# A minibinder on the edge of a right-handed beta helix

The binder covered a surface of short strands and connecting loops toward the C-terminal end of its target, a right-handed beta helix domain-containing protein from Pseudonocardiaceae. The sequence shown may be only one domain of that protein.

Target: MAQHFKDLTAVTIEDIVIDTAGDGLVLENCRDVTIARVTINTCDGDGIRLIGCTGVTIVDCAVYGYDTGSVADGTFRYRTPWPQGGIKVLASSDVTVSAVVLEHCQGLVLDTVDDVRVRGLSMTDICGVPLTLRGKGRRLDLAEIDVCNVMSGPRAVQPDRVPAERPDQCGQCGNDDQEGDRVRQCA

Starting binder, 65 residues: MARRRVRIRTLIITPSDEDGGYDVRITNLQMDPDLTPSDFLAVEDEDGNPVPVRPRIPTIEAAAD

Computed backbone of the complex, before any changes:
Amino acid sequence: MAQHFKDLTAVTIEDIVIDTAGDGLVLENCRDVTIARVTINTCDGDGIRLIGCTGVTIVDCAVYGYDTGSVADGTFRYRTPWPQGGIKVLASSDVTVSAVVLEHCQGLVLDTVDDVRVRGLSMTDICGVPLTLRGKGRRLDLAEIDVCNVMSGPRAVQPDRVPAERPDQCGQCGNDDQEGDRVRQCA
Amino acid sequence: MARRRVRIRTLIITPSDEDGGYDVRITNLQMDPDLTPSDFLAVEDEDGNPVPVRPRIPTIEAAAD
């Protein structure tokens, strides 16, 4: 159950740190789920992805993208593709995102959603456009959004590397974390 | 290194009635002058094509800051 939850109802996922090369937390066909105080560090996946969910609350969470420069080829440069969305919500309804931080990832993607509320979303160094609405959607109410260092459009400045001086909780991303050889080769 | 920012108090997106687009209402948008809304908000159909976005009254609360 570490990364992919399916068909859950009335569950709380809280107080964990996920370090992964792929998707952090995936909920599929879940209902009435609270995700609280979860930190995801990833280099090649979505931080949090909801698919076909109803009644999900994401609160006090963070998604940090990291450079795979500690993998076998030793490169630390930003490469395309970056980690996928910080939070990607697909075909879901009644979703709340509150007090969330997204950094060095693709921001918030809402695809075919309904009744989505955002309260407090801080996004920094987002690859591409921080907010994407795709498909049909109704009653999208987003508030208290702060985007720092917009990297899309003209005059964008991309860092040479993911900041290696991230706080220590991310300092081990890409070190000693093996799930087979491919985990270390995102670029 | 220039760090461009956007701050939005509220952003409400509703479907438009007749043209398949969206009406977007934004209050207290504070945005670096080099930016345009398309630098922080993308609205697309299910195939990834841009759809019309019409601001209704995007900054009527000018004194809210």
């Amino acid at each position: 159950m570490a990364q992919h939850f399916k068909d859950l109802t009335a569950v709380t996922i809280e107080d964990i740190v996920i370090d992964t090369a792929g998707d952090g937390l995936v909920l599929e066909n879940c209902r009435d789920v609270t995700i609280a105080r979860v930190t995801i560090n990833t280099c090649d996946g979505d931080g949090i992805r909801l698919i076909g969910c109803t009644g999900v609350t994401i609160v006090d969470c963070a998604v940090y993208g990291y450079d795979t420069g500690s993998v076998a080829d030793g490169t630390f440069r930003y490469r395309t593709p970056w980690p996928q969305g910080g939070i990607k919500v697909l075909a879901s309804s009644d979703v709340t995102v509150s007090a969330v931080v997204l950094e060095h990832c693709q921001g918030l993607v809402l695809d075919t959603v309904d009744d989505v509320r955002v309260r407090g979303l801080s996004m920094t160094d987002i690859c591409g456009v921080p907010l994407t609405l795709r498909g049909k959607g109704r009653r999208l109410d987003l508030a208290e959004i702060d985007v720092c260092n917009v990297m899309s459009g003209p005059r964008a400045v991309q860092p040479d590397r993911v900041p290696a001086e991230r706080p220590d909780q991310c300092g081990q991303c890409g070190n000693d974390d093996q799930e087979g050889d491919r985990v270390r080769q995102c670029a | 290194m220039a760090r461009r920012r956007v701050r939005i108090r509220t952003l409400i997106i509703t479907p438009s009635d007749e043209d398949g687009g969206y009406d977007v209402r934004i209050t207290n948008l504070q945005m670096d002058p080099d930016l345009t809304p398309s630098d922080f908000l993308a609205v697309e159909d299910e195939d990834g094509n841009p759809v019309p976005v019409r601001p209704r009254i995007p900054t009527i609360e000018a004194a809210a800051d």

All structures and binding effects described here were computed, and none was measured at the bench.

At the start, the binder's first strand paired with the target's L140 to V147, and its residues 40 to 44 ran along the target's L131 to G135. Each trial edited the parent sequence, meaning the best design up to that point. Edited positions always belong to the binder.

## The paired strands and nearby loops

Trial 1 combined L11->F, D39->E and A42->T. L11 had paired with the target's L142, D39's backbone had bonded to S152, and A42 had paired with L131 and L133 while resting against V129 and T132. The variant was predicted to bind about as well as the parent sequence, which was kept. The pose shifted: T42 preserved the alanine's contacts, but F11 let go and E39 only grazed the target. New bonds from the binder's G21 and Y22 may have compensated.

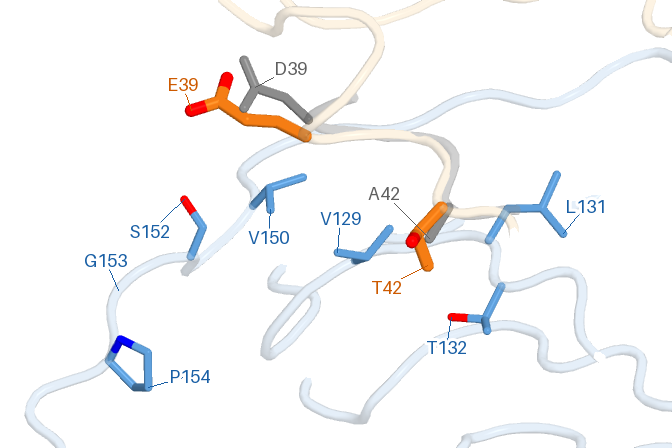
A42->T and D39->E near target V129, L131, T132 and S152, with old side chains gray, new ones orange and target residues blue. Only one of the repeated predictions is pictured each time, with dashes for its possible hydrogen bonds; the description keeps to bonds found in a majority of the models.

Trial 2 paired R3->Q, where the arginine had leaned on the target's N149, with D39->E at the S152 contact. Predicted affinity was at parity, and neither edit was retained. Q3 paired with N149 and E39 kept the S152 bond, both through backbone atoms, which may explain the tolerance.

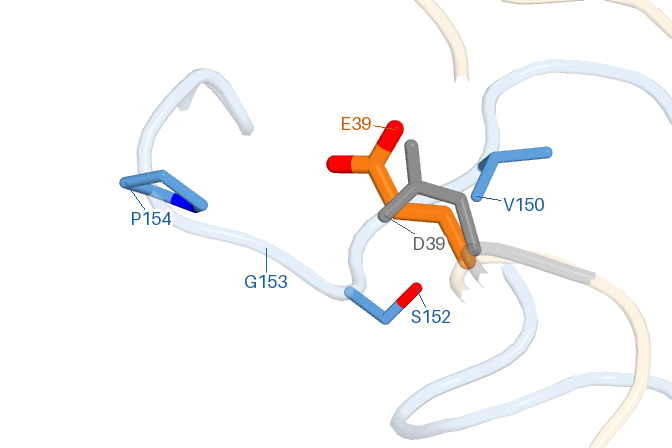
D39->E beside target V150, S152, G153 and P154.

Trial 3 made R3->N, R7->E and L41->P. R3 had touched the target's N149, R7 had brushed I145 and D146, and L41 had lain against L131. With these introduced, predicted binding was far looser, and they were discarded. The binder could not be placed reliably. Proline lacks an amide hydrogen and may have disrupted its strand, while E7 could have repelled D146, but neither was tested alone.

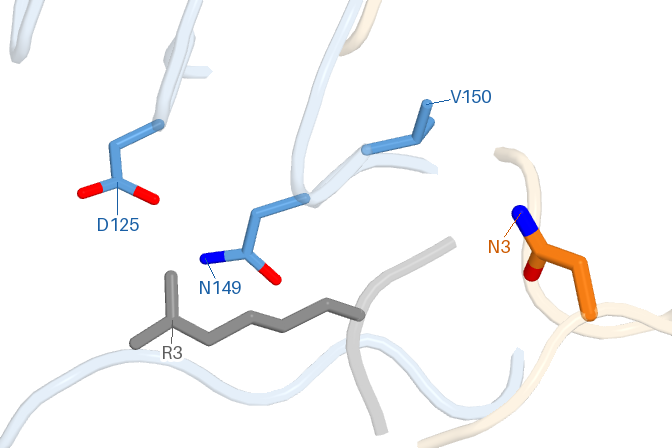
R3->N laid onto the earlier design's pose, near target D125, N149 and V150.

Trial 4 made R9->K and I12->T. R9 had paired with the target's E144, and I12 had only skimmed L140 and D141. Binding was expected to increase, and this became the parent sequence. K9 kept the pairing, and T12 added a hydrogen bond to D141. A hydroxyl plausibly suited that carboxylate better than a hydrocarbon did, though the two edits were not separated.

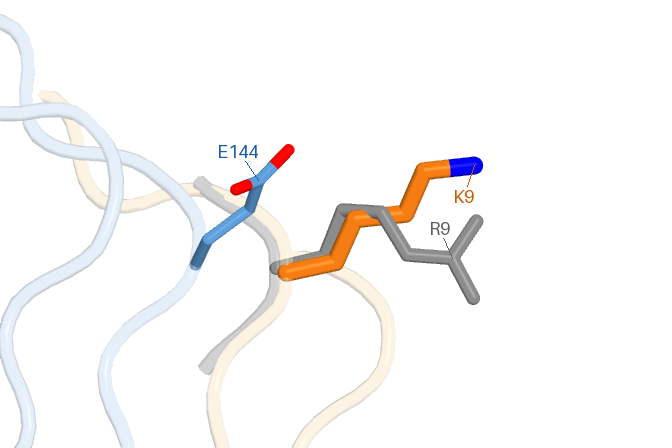
R9->K beside target E144.

## The first strand and the body of the binder

Trial 5 made T27->E alone, at a second-strand position with no lasting hold on the target. The prediction placed it above the parent sequence, and it was carried forward. E27 stayed off the target too, so contacts did not explain the gain.

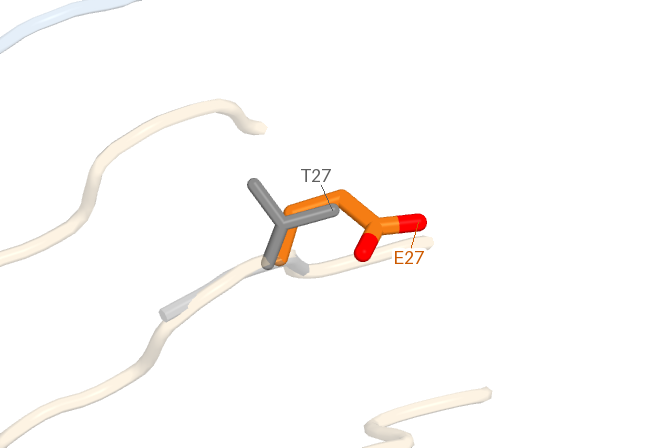
T27->E, with no target residue close enough to draw.

Trial 6 combined L11->M and M31->I. L11 had paired with and nestled against the target's L142, while M31 lay outside the interface. The variant was predicted to bind better and became the parent sequence. M11 kept both interactions, and I31 made none. The binder's Y22 settled against G137 as its I13 left L133. Flexible methionine may have fitted the nonpolar surface well, but the credit belonged to the pair.

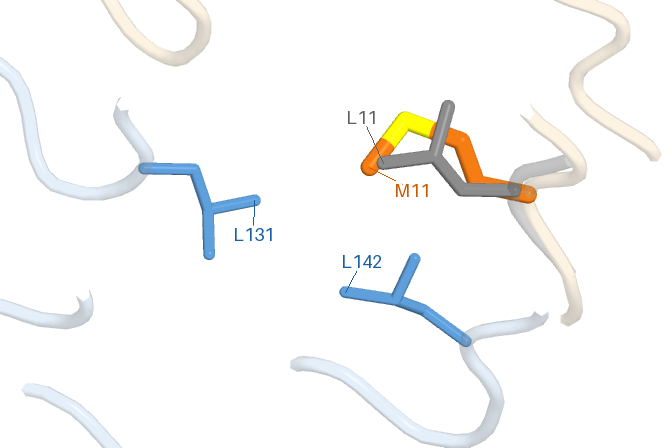
L11->M near target L131 and L142.

Trial 7 made M11->I, at that L142 contact, and D17->E, in a loop clear of the target. The result was a large predicted loss of affinity, and both were dropped. I11 still held L142, but the binder's R7 lost a salt bridge to D146, T12 its bond to D141, and I13 its pairing with L140. The strand seemed to have loosened on both sides of the isoleucine.

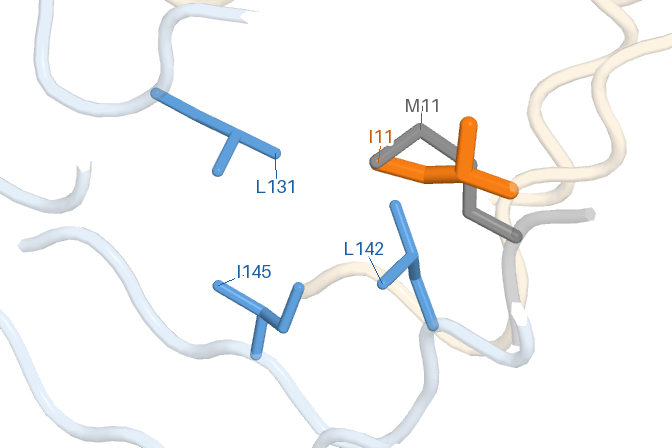
M11->I among target L131, L142 and I145.

Trial 8 put M11->I with S16->N and I60->D. Of the old residues, only M11 had engaged the target, at L142. When these were introduced, modelled binding was looser, and the parent sequence stood. N16 and D60 made no stable contacts, and the binder's T12 and I13 again lost D141 and L140, suggesting a cause in the shared edit.

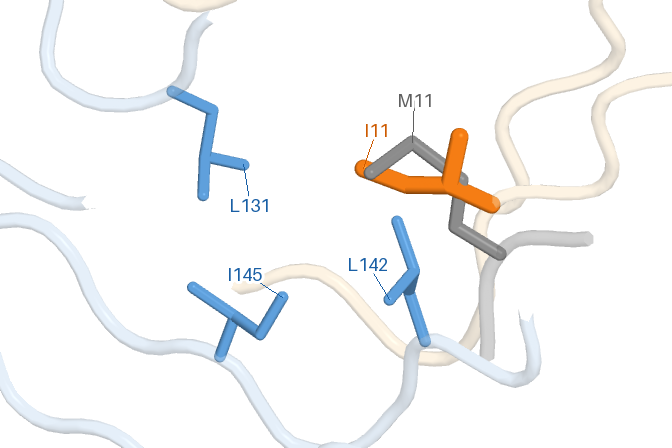
M11->I with target L131, L142 and I145 around it.

## Polar contacts and the strand along L131 to G135

Trial 9 made T12->K and D34->Q, replacing the hydrogen-bond partner of the target's D141 and the salt-bridge partner of its R155. Binding was expected to stay level, so the edits were not adopted. K12 rested against D141, Q34 scarcely reached R155, and the binder's R3 gained a backbone bond to N149. Neither original polar contact appeared indispensable.

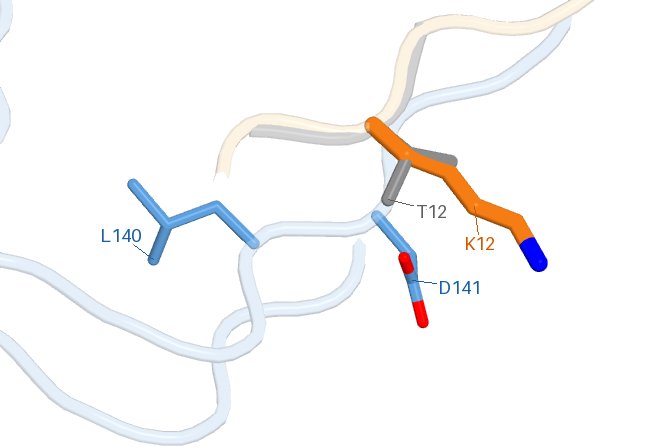
T12->K beside target L140 and D141.

Trial 10 combined I8->L, S38->A and L41->F. I8 had paired with the target's E144 and I145 and pressed against the latter, S38 had grazed V129, and L41 had touched L131. The prediction put the variant below the parent sequence, and it was set aside. L8 lost the E144 bond, A38 changed little, and F41 spread onto L133. The binder's M11 moved from L142 to L131, so the extra bulk may have upset a shared hydrophobic cluster.

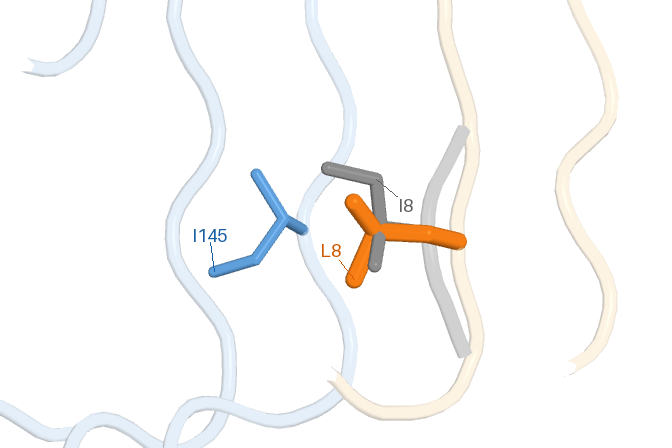
I8->L against target I145.

Trial 11 made V43->I and E44->Y. V43 had sat against the target's L133, and E44 had paired with L133 and G135 and formed a salt bridge with R134. The variant was predicted to bind worse and was not kept. I43 retained L133, and Y44 lay over T132 and R134, but the salt bridge and the G135 bond were gone. The ring's contacts apparently did not repay those losses.

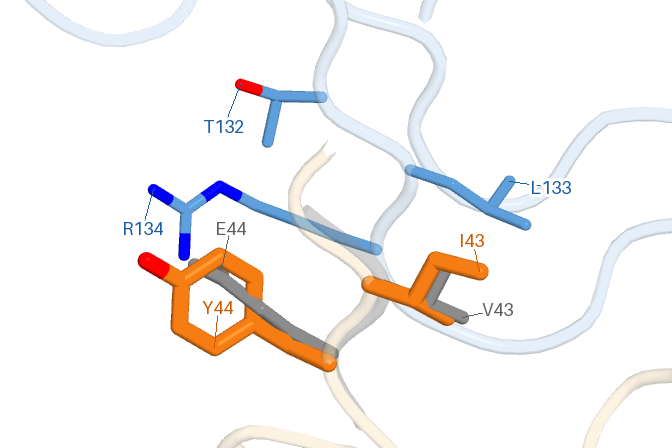
V43->I and E44->Y beside target T132, L133 and R134.

Trial 12 repeated V43->I and E44->Y, at the L133 and R134 contacts, and added P37->V in a loop that had stood off the target. Predicted affinity showed a gain, and all three entered the parent sequence. V37 formed no persistent contact, yet Y44 now kept the G135 bond while covering T132 and R134. Since only P37->V distinguished this from trial 11, removing the proline may have freed the loop to seat the following strand.

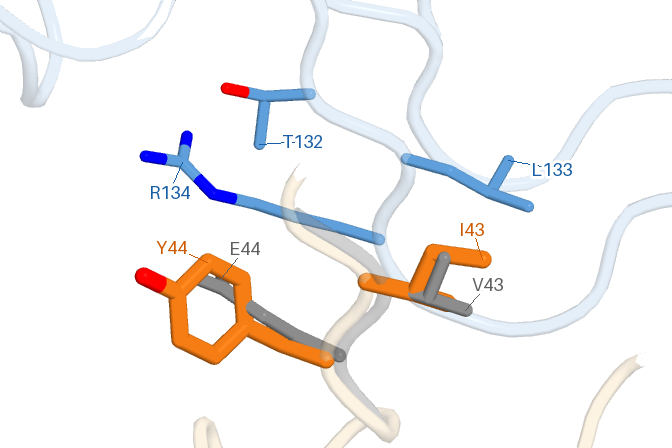
V43->I and E44->Y along target T132, L133 and R134.

## The binder's termini and the edges of the site

Trial 13 made A62->I alone, in a C-terminal strand that had no firm contact there. With it introduced, predicted binding was far looser, and alanine stayed. I62 did not engage the target, but the pose shifted: the binder's N-terminus lost contacts with V157 and N149, while its V24 and R25 met L140 and L142. The larger side chain may have disturbed the binder's own fold.

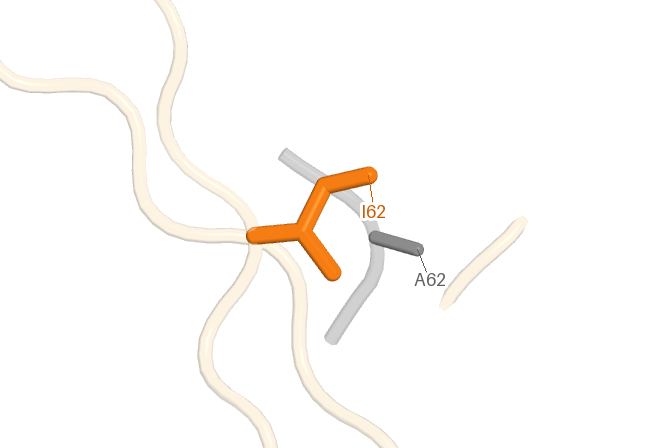
A62->I, with no target residue within drawing range.

Trial 14 paired A2->P with M11->I. A2 had brushed the target's V157, and M11 had held L142. Binding was expected to decrease sharply, and the pair was dropped. P2 left the target and I11 kept L142, but the binder's I8 lost its side-chain contact with I145, again suggesting strain along this strand.

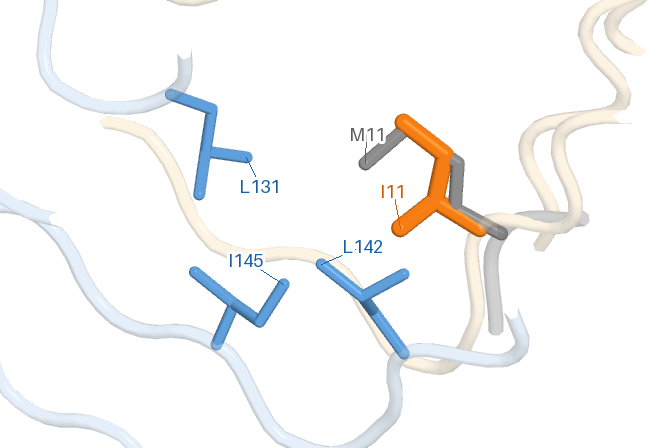
M11->I near target L131, L142 and I145.

Trial 15 made F40->W alone. F40 had rested on the target's P130 and paired with L131. The prediction placed it far below the parent sequence, so phenylalanine remained. W40 kept both interactions, and the contacts offered no explanation. The larger indole may simply have fitted poorly.

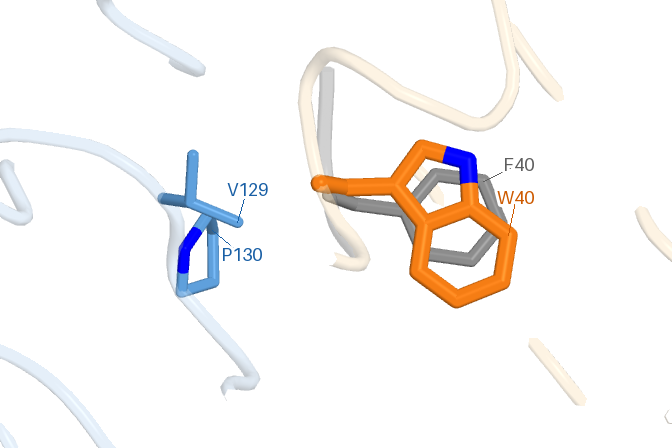
F40->W beside target V129 and P130.

## The loop from N149 to D160 and the patch at L142

Trial 16 combined R3->H, R4->Y and D34->G. R3 had touched the target's N149 and formed a salt bridge with D160. R4 had paired with N149 and V150, close to the like-charged R155, and D34 had bonded to R155 through both backbone and side chain. The variant was expected to bind worse and was discarded. H3 bonded to D125 and Y4 spread over V147 and N149 to M151, but G34 disengaged, and the binder's M1, L35 and D39 also lost contacts. The new packing seemed a poor trade for the broader grip on this loop.

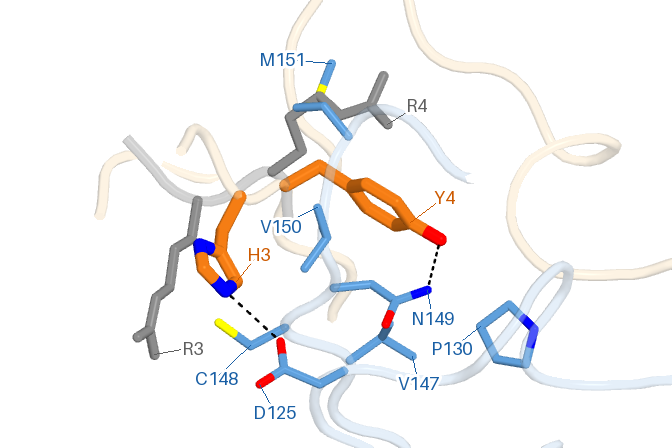
R3->H and R4->Y near target D125, V147, N149, V150 and M151.

Trial 17 made M11->I by itself, at the contact with the target's L142. Predicted affinity suffered a large loss, and methionine stayed. I11 held L142, but the binder's I8 again came off the I145 side chain. This edit alone was therefore enough to do the damage. Leucine, methionine and, in a shifted pose, phenylalanine had all been tolerated, so branching at the beta carbon was a plausible cause.

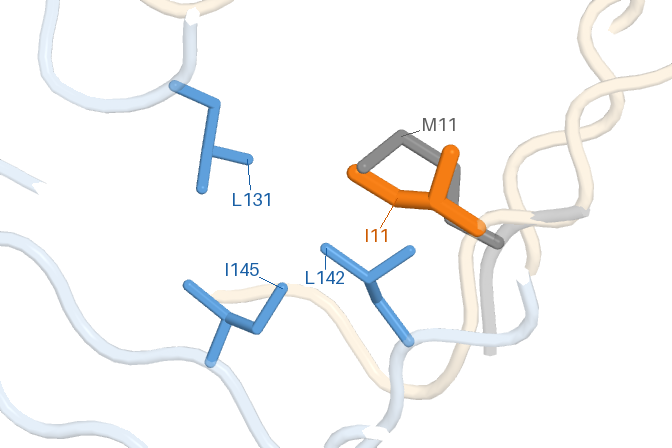
M11->I beside target L131, L142 and I145.

Trial 18 combined A2->P, M11->I and A63->L. A2 had grazed the target's V157, M11 had held L142, and A63 had been clear of the interface. With all three introduced, modelled binding was far looser, and none was retained. P2 and L63 stayed off the target, and I11 kept only its backbone bond to L142. The isoleucine could have accounted for the loss.

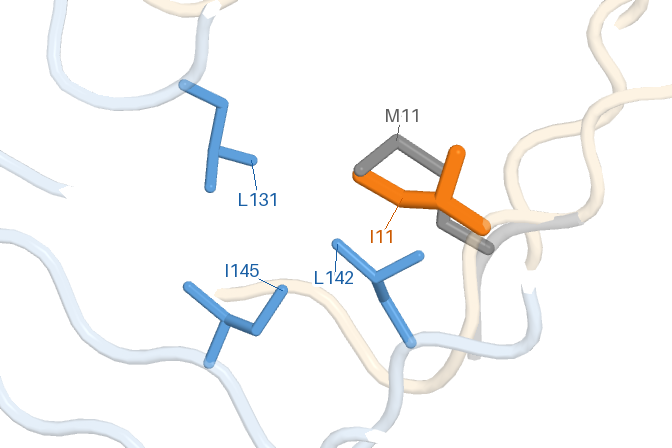
M11->I facing target L131, L142 and I145.

## What this target wants

The best design came from trial 12 and was predicted to bind far better than the start, with a confidently modelled interface. It carried R9->K, L11->M, I12->T, T27->E, M31->I, P37->V, V43->I and E44->Y.

Final binder: MARRRVRIKTMTITPSDEDGGYDVRIENLQIDPDLTVSDFLAIYDEDGNPVPVRPRIPTIEAAAD

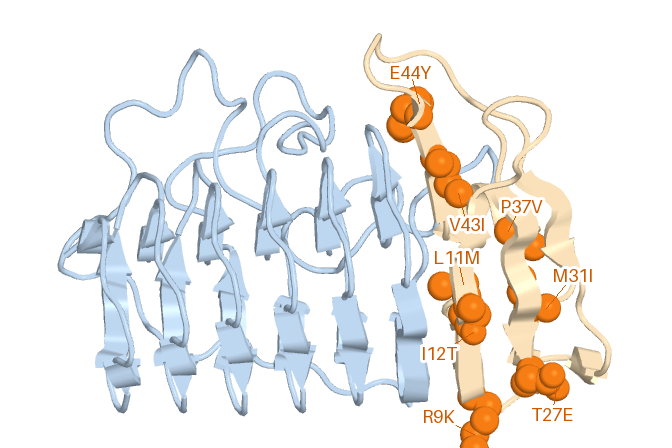
The whole final complex, with the target pale blue, the binder pale orange and side chains that differ from the start as orange spheres.

The predictions favored two runs of backbone pairing: binder residues 6 to 13 along the target's L140 to V147, and 40 to 44 along L131 to G135. These carried closely fitted nonpolar side chains, with the binder's I8 on I145, M11 on L142, I13 on L140, F40 on P130, L41 on L131 and I43 on L133. Tyrosine at 44, covering T132 and R134, was favored only once valine had replaced the proline at 37.

At the rim, the favored design set the binder's R3, R7 and T12 against the acidic D160, D146 and D141, and its D34 against R155, while R4 gripped the backbone of N149 and V150. Positions 12 and 34 tolerated other polar residues. Away from the target, the predictions preferred glutamate at 27.

They argued most clearly against isoleucine at 11, tryptophan at 40 and isoleucine at 62, each tested alone. Proline at 41, glutamate at 7 and stripping the charges from 3, 4 and 34 together were also disfavored, though only as parts of combined edits.